Side-chain changes in a minibinder directed at an SCP2 domain-containing protein

Target sequence, from a Micromonosporaceae SCP2 domain-containing protein: MGDQLADALQMLERGESRTFKSIPRETKGTVRLDVTESAGTVVEQWFVAIESGTARVRRANPETPQPEPDAVLRTDNDTFDRLVRGEERFVPLFFRNALVVEGQLGLVDLLGRVLFTGPPSGRHPRDFVHEEAAGPS

Starting sequence of the 69-residue minibinder: SILERYRERIRENVDDEDGLNQAFDELFALHRKVTSQEDKQTIIDLLLDADDGIKYHIEEEEREQGLNQ

Predicted structure:
């Protein structure tokens, strides 16, 4: 659970203090992120609070009672690390049943889109938007 | 078909992050309601296309705010 989780924390910390255009201002809720070992035991927990277009992240102790979340996303450590390192896209993993989701599914999906964006876009917007010109300078 | 309309809508909204998010949310809900595996797969492909567009806009926003520097 060592250095790979530290990298995950870095990406979540970036979201901790950030407002996202893709989060509707009216959306409010909490998502618990459960990270499991190979035996299914939860060894790491995070809470993400969504309010006013902002996502805030805090670490939680799995052995300490916590408020009930609106949704839970559960995955093993290797999958979580790949998501946070930007090596996997959330949407394909969800539909391949590599993630366990409970509660308000739309809230988890929204979180996945804004915090776990995967590799840099390999698709330039030539098929959707004009290619960026050299610009003023 | 309704799925072809979504394909056109994603293409038309490539510069509109809000429009892409709206199409994504609608397709996500539709996936849970359809029973055809062919339609389910088509919806997943469309979701991936919309997700790529949304991701592109998020990356541009991060660059403009200096979050990726």
């Amino acid at each position: 659970m060592g250095d790979q989780l530290a990298d995950a924390l870095q990406m979540l910390e970036r979201g901790e203090s950030r407002t996202f255009k893709s989060i509707p201002r009216e959306t409010k809720g909490t998502v618990r992120l459960d990270v499991t070992e190979s035996a299914g035991t939860v060894v790491e927990q995070w809470f993400v609070a969504i309010e006013s277009g902002t996502a805030r992240v805090r670490r939680a102790n799995p052995e300490t009672p916590q408020p009930e979340p609106d949704a839970v996303l559960r995955t093993d450590n290797d999958t979580f690390d790949r998501l946070v390192r930007g090596e996997e896209r959330f949407v394909p993993l969800f539909f391949r049943n590599a993630l366990v989701v409970e509660g308000q599914l739309g809230l988890v999906d929204l979180l996945g889109r804004v915090l776990f964006t995967g590799p840099p876009s390999g698709r330039h917007p030539r098929d959707f938007v004009h290619e960026e010109a050299a610009g003023p300078s | 078909s309704i799925l072809e309309r979504y394909r056109e809508r994603i293409r038309e909204n490539v510069d509109d992050e809000d429009g892409l998010n709206q199409a994504f949310d609608e397709l996500f809900a539709l996936h849970r309601k359809v029973t055809s595996q062919e339609d389910k797969q088509t919806i997943i492909d469309l979701l991936l296309d919309a997700d790529d567009g949304i991701k592109y806009h998020i990356e541009e926003e991060e660059r403009e705010q200096g979050l990726n520097q």

The site combined a hydrophobic patch (target Val91, Pro92, Phe94, Phe95 and Leu105), charged residues (target Arg18, Lys21, Arg89, Asp109 and Arg113) and the target stretch from Thr117 to Phe128. The binder met it mainly through its second and third helices. All structures and binding outcomes described here were computed, and none was measured. Each variant was made from, and compared with, the best binder up to that point, called the parent sequence.

The Glu62→Met variant was assessed against the starting design, and its predicted binding was better. In the third helix, Glu62 had formed a salt bridge with target Arg18, whereas methionine lay against target Asp7. Contacts also shifted elsewhere, with binder Leu48 settling against target Arg89, so the gain may not have been local. Met62 was carried forward.

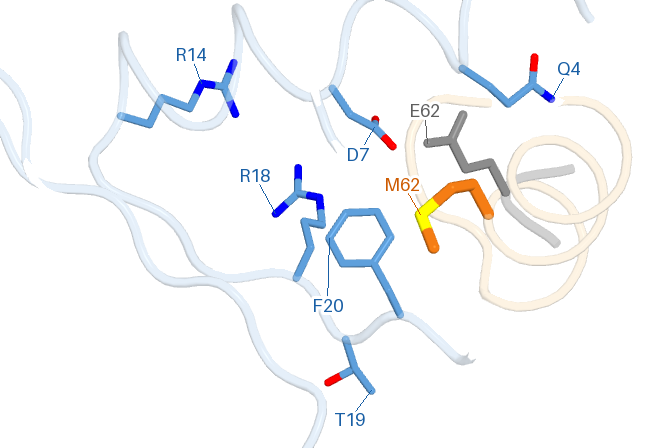
Glu62→Met near target Asp7 and Arg18, with the old side chain gray, the new one orange and target residues blue. Only one of the repeated predictions is pictured each time, with dashes for its possible hydrogen bonds; the text goes by what most predictions agree on, which may be fewer bonds.

Binding was next modelled for Asp16→Asn, and the result was a large loss relative to the parent sequence. Asp16, in the loop before the second helix, had made no persistent target contact, yet the variant could not be placed reliably on the target. The contacts did not explain this.

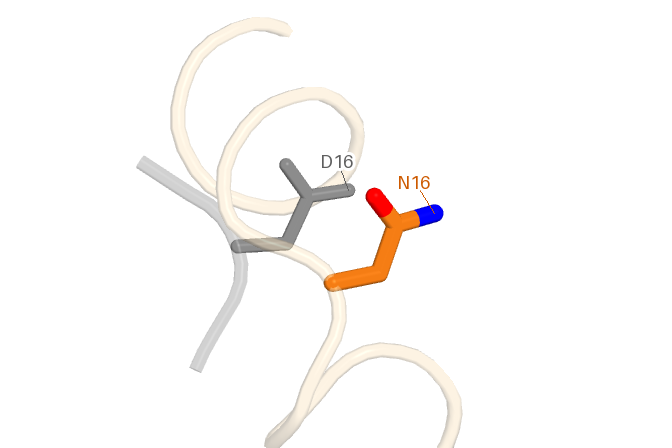
Asp16→Asn, overlaid on the parent pose, with no target residue close enough to draw.

Under Glu61→Arg, predicted binding was far worse. Glu61 in the third helix had rested against target Lys21, and the variant had no well-defined binding mode. Reversing the charge beside a lysine may have been unfavorable in this background.

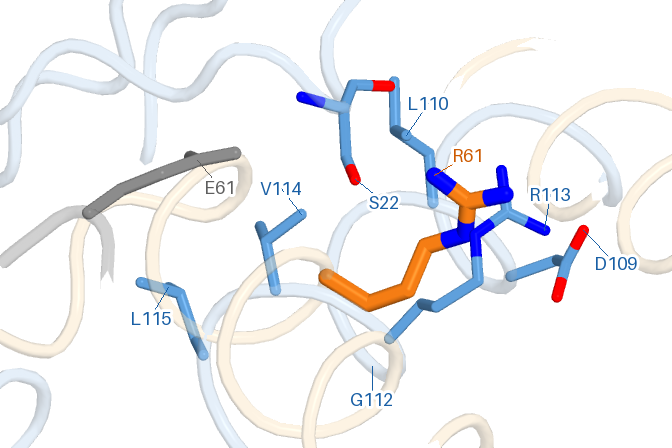
Glu61→Arg, overlaid on the parent pose, with target Ser22, Arg113 and Val114.

The binder was altered by Thr35→Ser together with Glu61→Arg, and its modelled grip was greatly loosened. Loop residue Thr35 had no lasting target contact, while Glu61 had met target Lys21. Again no dependable complex emerged, so the serine evidently did not rescue the arginine.

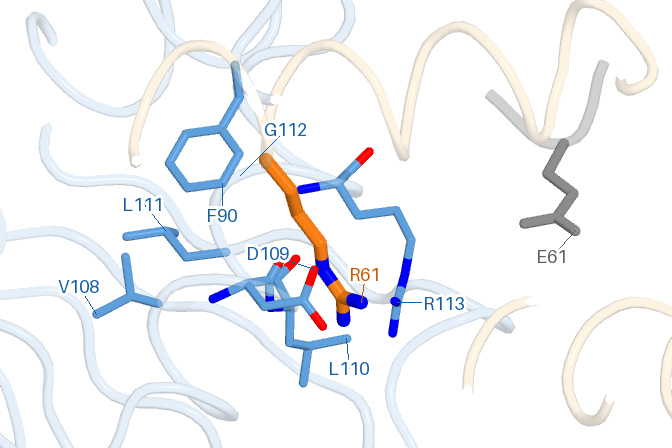
Glu61→Arg in the double variant, overlaid on the parent pose, with target Asp109 and Arg113.

Taken as a pair, Tyr56→Gln and Leu67→Gln appeared to disfavor predicted binding strongly. In the third helix, Tyr56 had lain against target His124 and Pro125, and Leu67 had only grazed target Arg18. The variant's placement was uncertain. Loss of the aromatic surface was a plausible cause, but neither change was tested alone.

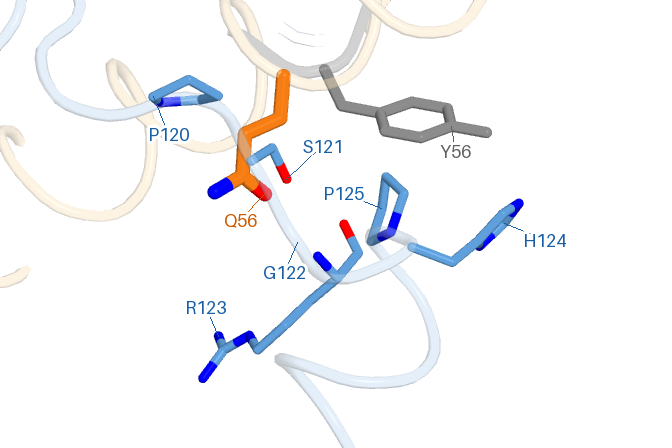
Tyr56→Gln, overlaid on the parent pose, with target Arg123, His124 and Pro125.

Phe24→His with Glu61→Arg was a large gain for predicted binding. Phe24, in the second helix, had pressed against target Val91, Asp109 and Arg113. Histidine gave up the valine but stayed against both charged residues and hydrogen-bonded to them, which a phenyl ring cannot do. Arg61 still met target Lys21. Binder Asp18 gained a salt bridge to that lysine, while binder Asp51 lost its bridge to target Arg89. Since Arg61 alone had fared poorly, His24 probably made the difference, although it was never tried without Arg61. Both changes were carried forward.

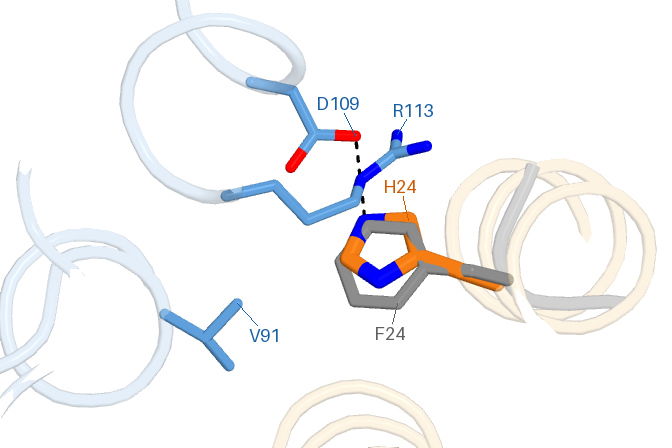
Phe24→His with target Val91, Asp109 and Arg113.

The Tyr56→Trp variant was compared with this new parent sequence, and its predicted binding was about equivalent. Tryptophan kept the contacts with target His124 and Pro125 but not Arg123, suggesting that either aromatic ring could cover this surface. Tyr56 was retained.

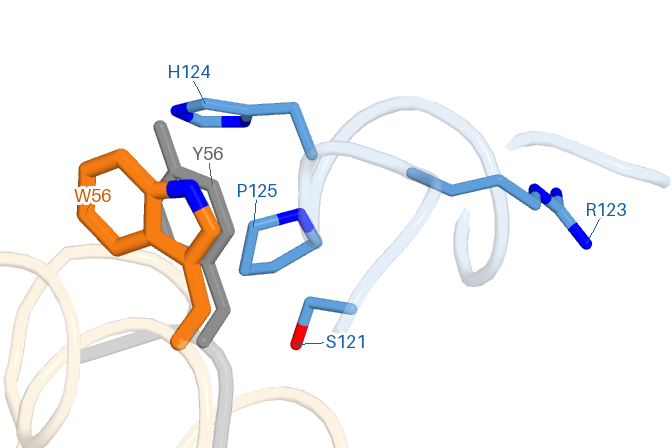
Tyr56→Trp with target Arg123, His124 and Pro125.

For Ile44→Arg, the computed result was a loss of binding relative to the parent sequence. Both side chains reached target Phe95 from the third helix, but a charged group probably suited this hydrophobic patch less well. Farther away, binder Lys55 and Glu59 lost contacts with target Ser121.

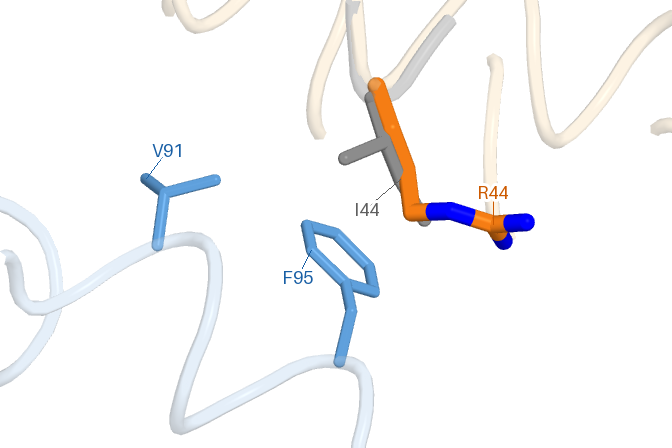
Ile44→Arg with target Val91 and Phe95.

Under Asp51→Glu and Ile58→Leu, both in the third helix, predicted binding was far worse. Asp51 had only brushed target Arg89, Val91 and Arg113, while Ile58 had sat against target Val114. Although each change preserved chemical character, no reliable pose resulted. Side-chain length or branching may have mattered, but the effects could not be separated.

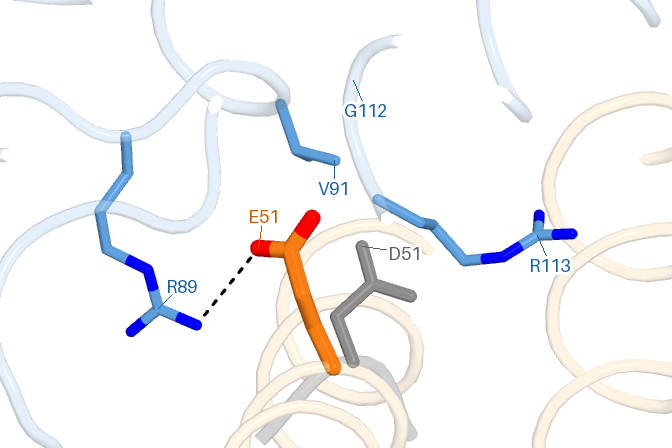
Asp51→Glu, overlaid on the parent pose, with target Arg89, Val91 and Arg113.

The binder was altered by Arg11→Trp and Gly53→Arg, and its modelled hold was much weakened. Arg11 in the first helix had leaned on target Val129, whereas tryptophan scarcely reached target Phe128. Arg53 in the third helix did contact Phe128. Either the lost contact or the bulk added in place of glycine could have been responsible.

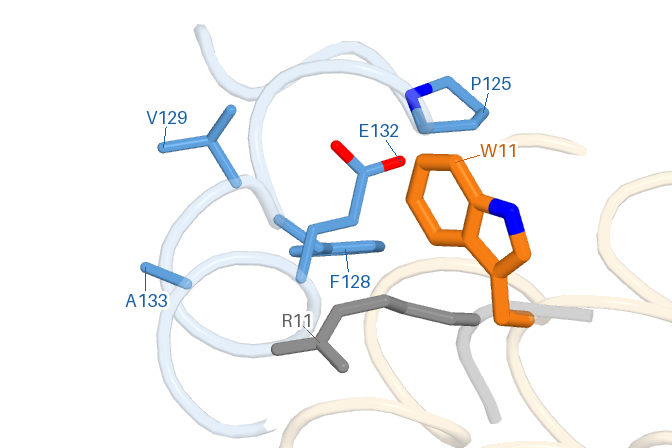
Arg11→Trp with target Pro125, Phe128 and Val129.

Taken on its own, Ile54→Gln appeared to disfavor binding strongly in the prediction. The third-helix isoleucine had packed against target Arg113, and glutamine hydrogen-bonded to it instead. Meanwhile, binder Glu17 and Asn21 lost hydrogen bonds to target Ser22, and binder Asp18 lost its bridge to target Lys21. The new bond apparently could not replace the nonpolar packing and these polar links.

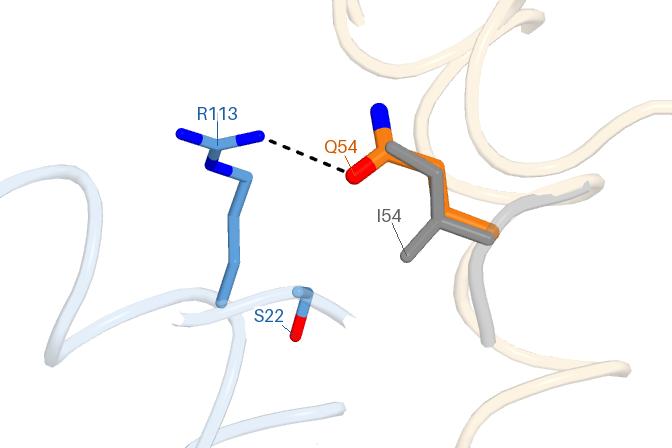
Ile54→Gln with target Ser22 and Arg113.

Asp52→Val was a large loss for predicted binding. The aspartate had formed a salt bridge from the third helix to target Arg89, which valine merely skimmed. Binder Leu48 also lost its backbone hydrogen bond to that arginine, suggesting that the carboxylate had helped hold it in position.

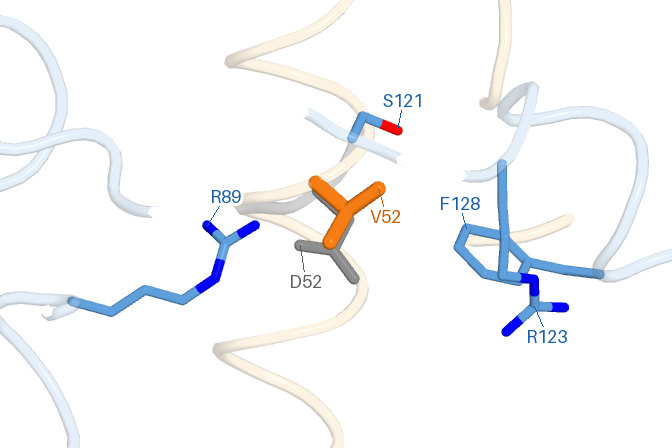
Asp52→Val with target Arg89, Ser121 and Arg123.

The Leu48→Asp variant was set against the parent sequence, and its computed binding was far worse. Leucine, in the third helix, had covered target Arg89, Val91 and Pro92. Aspartate made a salt bridge with Arg89 but gave up that packing, and binder Leu47 lost contact with target Phe95. Hydrophobic coverage seemed to matter more here than another charge pair.

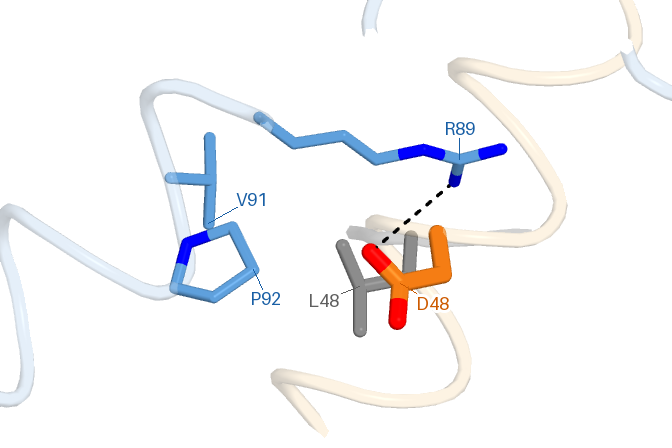
Leu48→Asp with target Arg89, Val91 and Pro92.

When binding was modelled for His31→Arg, the result was a large loss. His31 in the second helix had rested on target Phe95, and the variant found no convincing position on the target. A long, charged side chain was probably a poor substitute for a compact ring there.

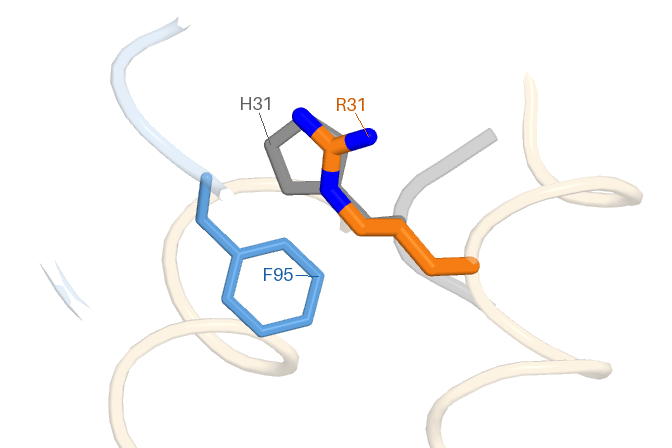
His31→Arg, overlaid on the parent pose, with target Phe95.

Under Glu59→Gln, predicted binding was essentially unaffected. Glu59 in the third helix had contacted target Pro120 and hydrogen-bonded to target Ser121, while glutamine touched both only lightly. Those interactions therefore seemed dispensable. The change was not carried forward.

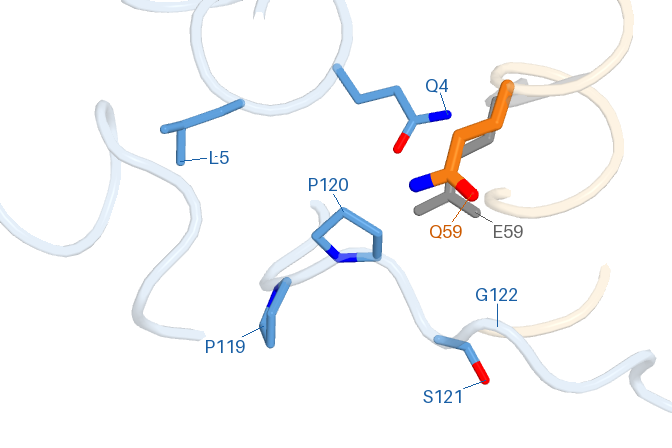
Glu59→Gln with target Pro120 and Ser121.

The binder was altered by Lys55→Asn and Glu59→Ala, and its predicted grip was greatly loosened. Lys55 had reached from the third helix to hydrogen-bond with the backbone of target Thr117 and Pro119. Asparagine kept only the packing against Thr117, and alanine lost the contacts with target Pro120 and Ser121. Binder Ile54 and Ile58 also parted from target Arg113 and Val114, respectively. Neither change could be assigned the loss alone.

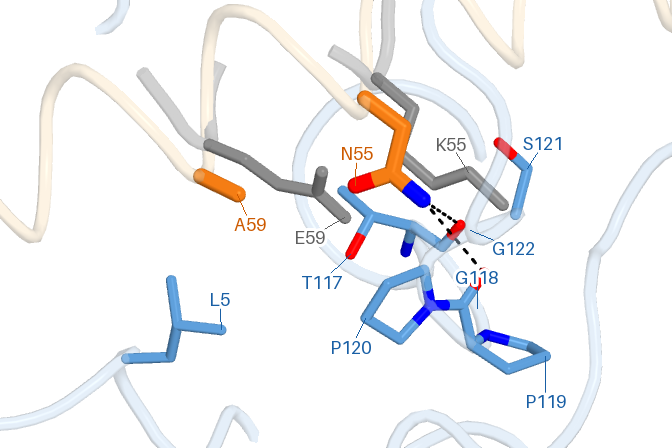
Lys55→Asn and Glu59→Ala with target Thr117, Pro119, Pro120 and Ser121.

By itself, Leu47→Met appeared to disfavor modelled binding strongly. Both residues met target Val91 and Phe95, so the local contacts offered no explanation. Farther along the third helix, contacts with target Val114 and Ser121 were lost, perhaps because the unbranched side chain seated the helix differently.

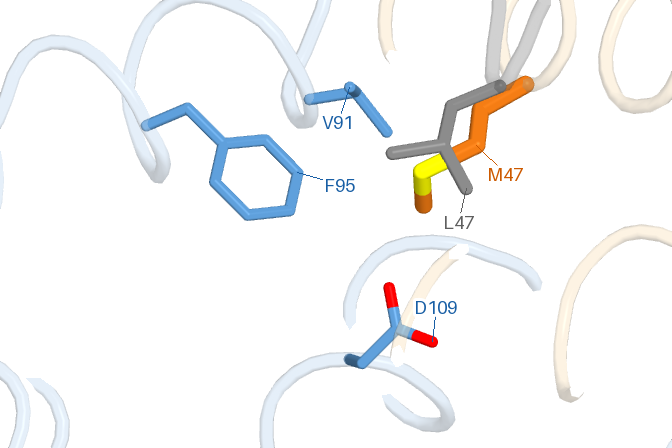
Leu47→Met with target Val91, Phe95 and Asp109.

Lys55→Ser was a loss for predicted binding. Like asparagine, serine still touched target Thr117 but made no hydrogen bond to the backbone of target Thr117 or Pro119. Both results were consistent with a need for lysine's reach and terminal amino group.

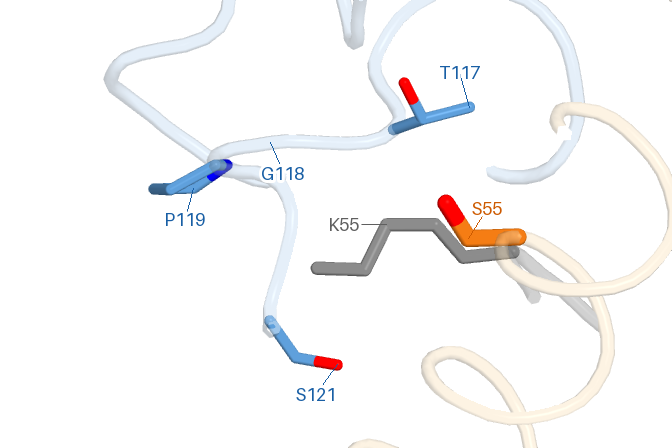
Lys55→Ser with target Thr117, Pro119 and Ser121.

The Phe28→Tyr variant was weighed against the parent sequence, and its predicted binding was far worse. Phe28 in the second helix had nestled among target Phe94, Phe95, Leu105 and Asp109, whereas the variant gave no trustworthy complex. This largely nonpolar site may have lacked room for a hydroxyl group, or made its burial costly.

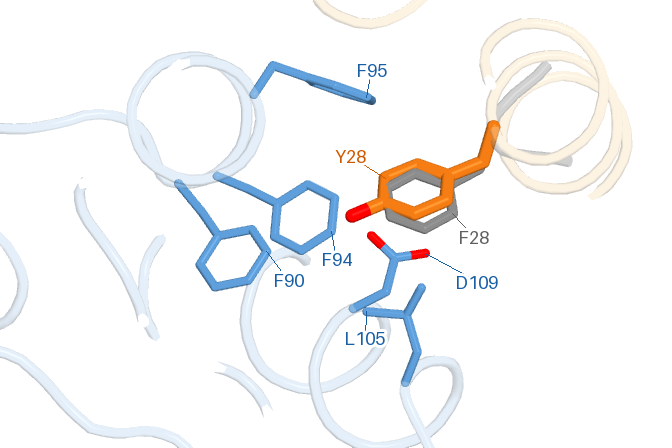
Phe28→Tyr, overlaid on the parent pose, with target Phe94, Phe95, Leu105 and Asp109.

The best design overall carried Phe24→His, Glu61→Arg and Glu62→Met. It had a confidently modelled interface and was predicted to bind far better than the starting design. Its sequence was: SILERYRERIRENVDDEDGLNQAHDELFALHRKVTSQEDKQTIIDLLLDADDGIKYHIEERMREQGLNQ

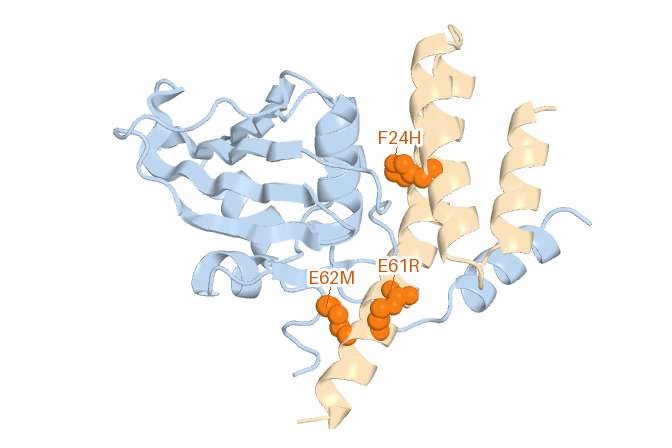
The final complex, with the target pale blue, the binder pale orange and the side chains changed from the start as orange spheres.

Overall, the predictions favored a binder that covered the target's hydrophobic patch with Phe28, His31, Ile44, Leu47 and Leu48. Rings and branched aliphatic side chains suited these positions, while arginine at 31 or 44, aspartate at 48, and even tyrosine at 28 or methionine at 47 were disfavored. Beside target Asp109 and Arg113, they favored a hydrogen-bonding histidine at binder position 24, with nonpolar Ile54 against the arginine. They also favored acidic Asp52 facing target Arg89, long Lys55 reaching the target loop backbone, and probably an aromatic ring at binder position 56 against target Pro125.

Toward the binder's C-terminal end, position 59 tolerated glutamine and position 62 did better with methionine than glutamate, but Arg61 was supported only alongside His24. The predictions argued against trading nonpolar packing for a new polar bond at binder position 48 or 54, and against assuming that a residue without steady contacts, such as binder Asp16, was free to change.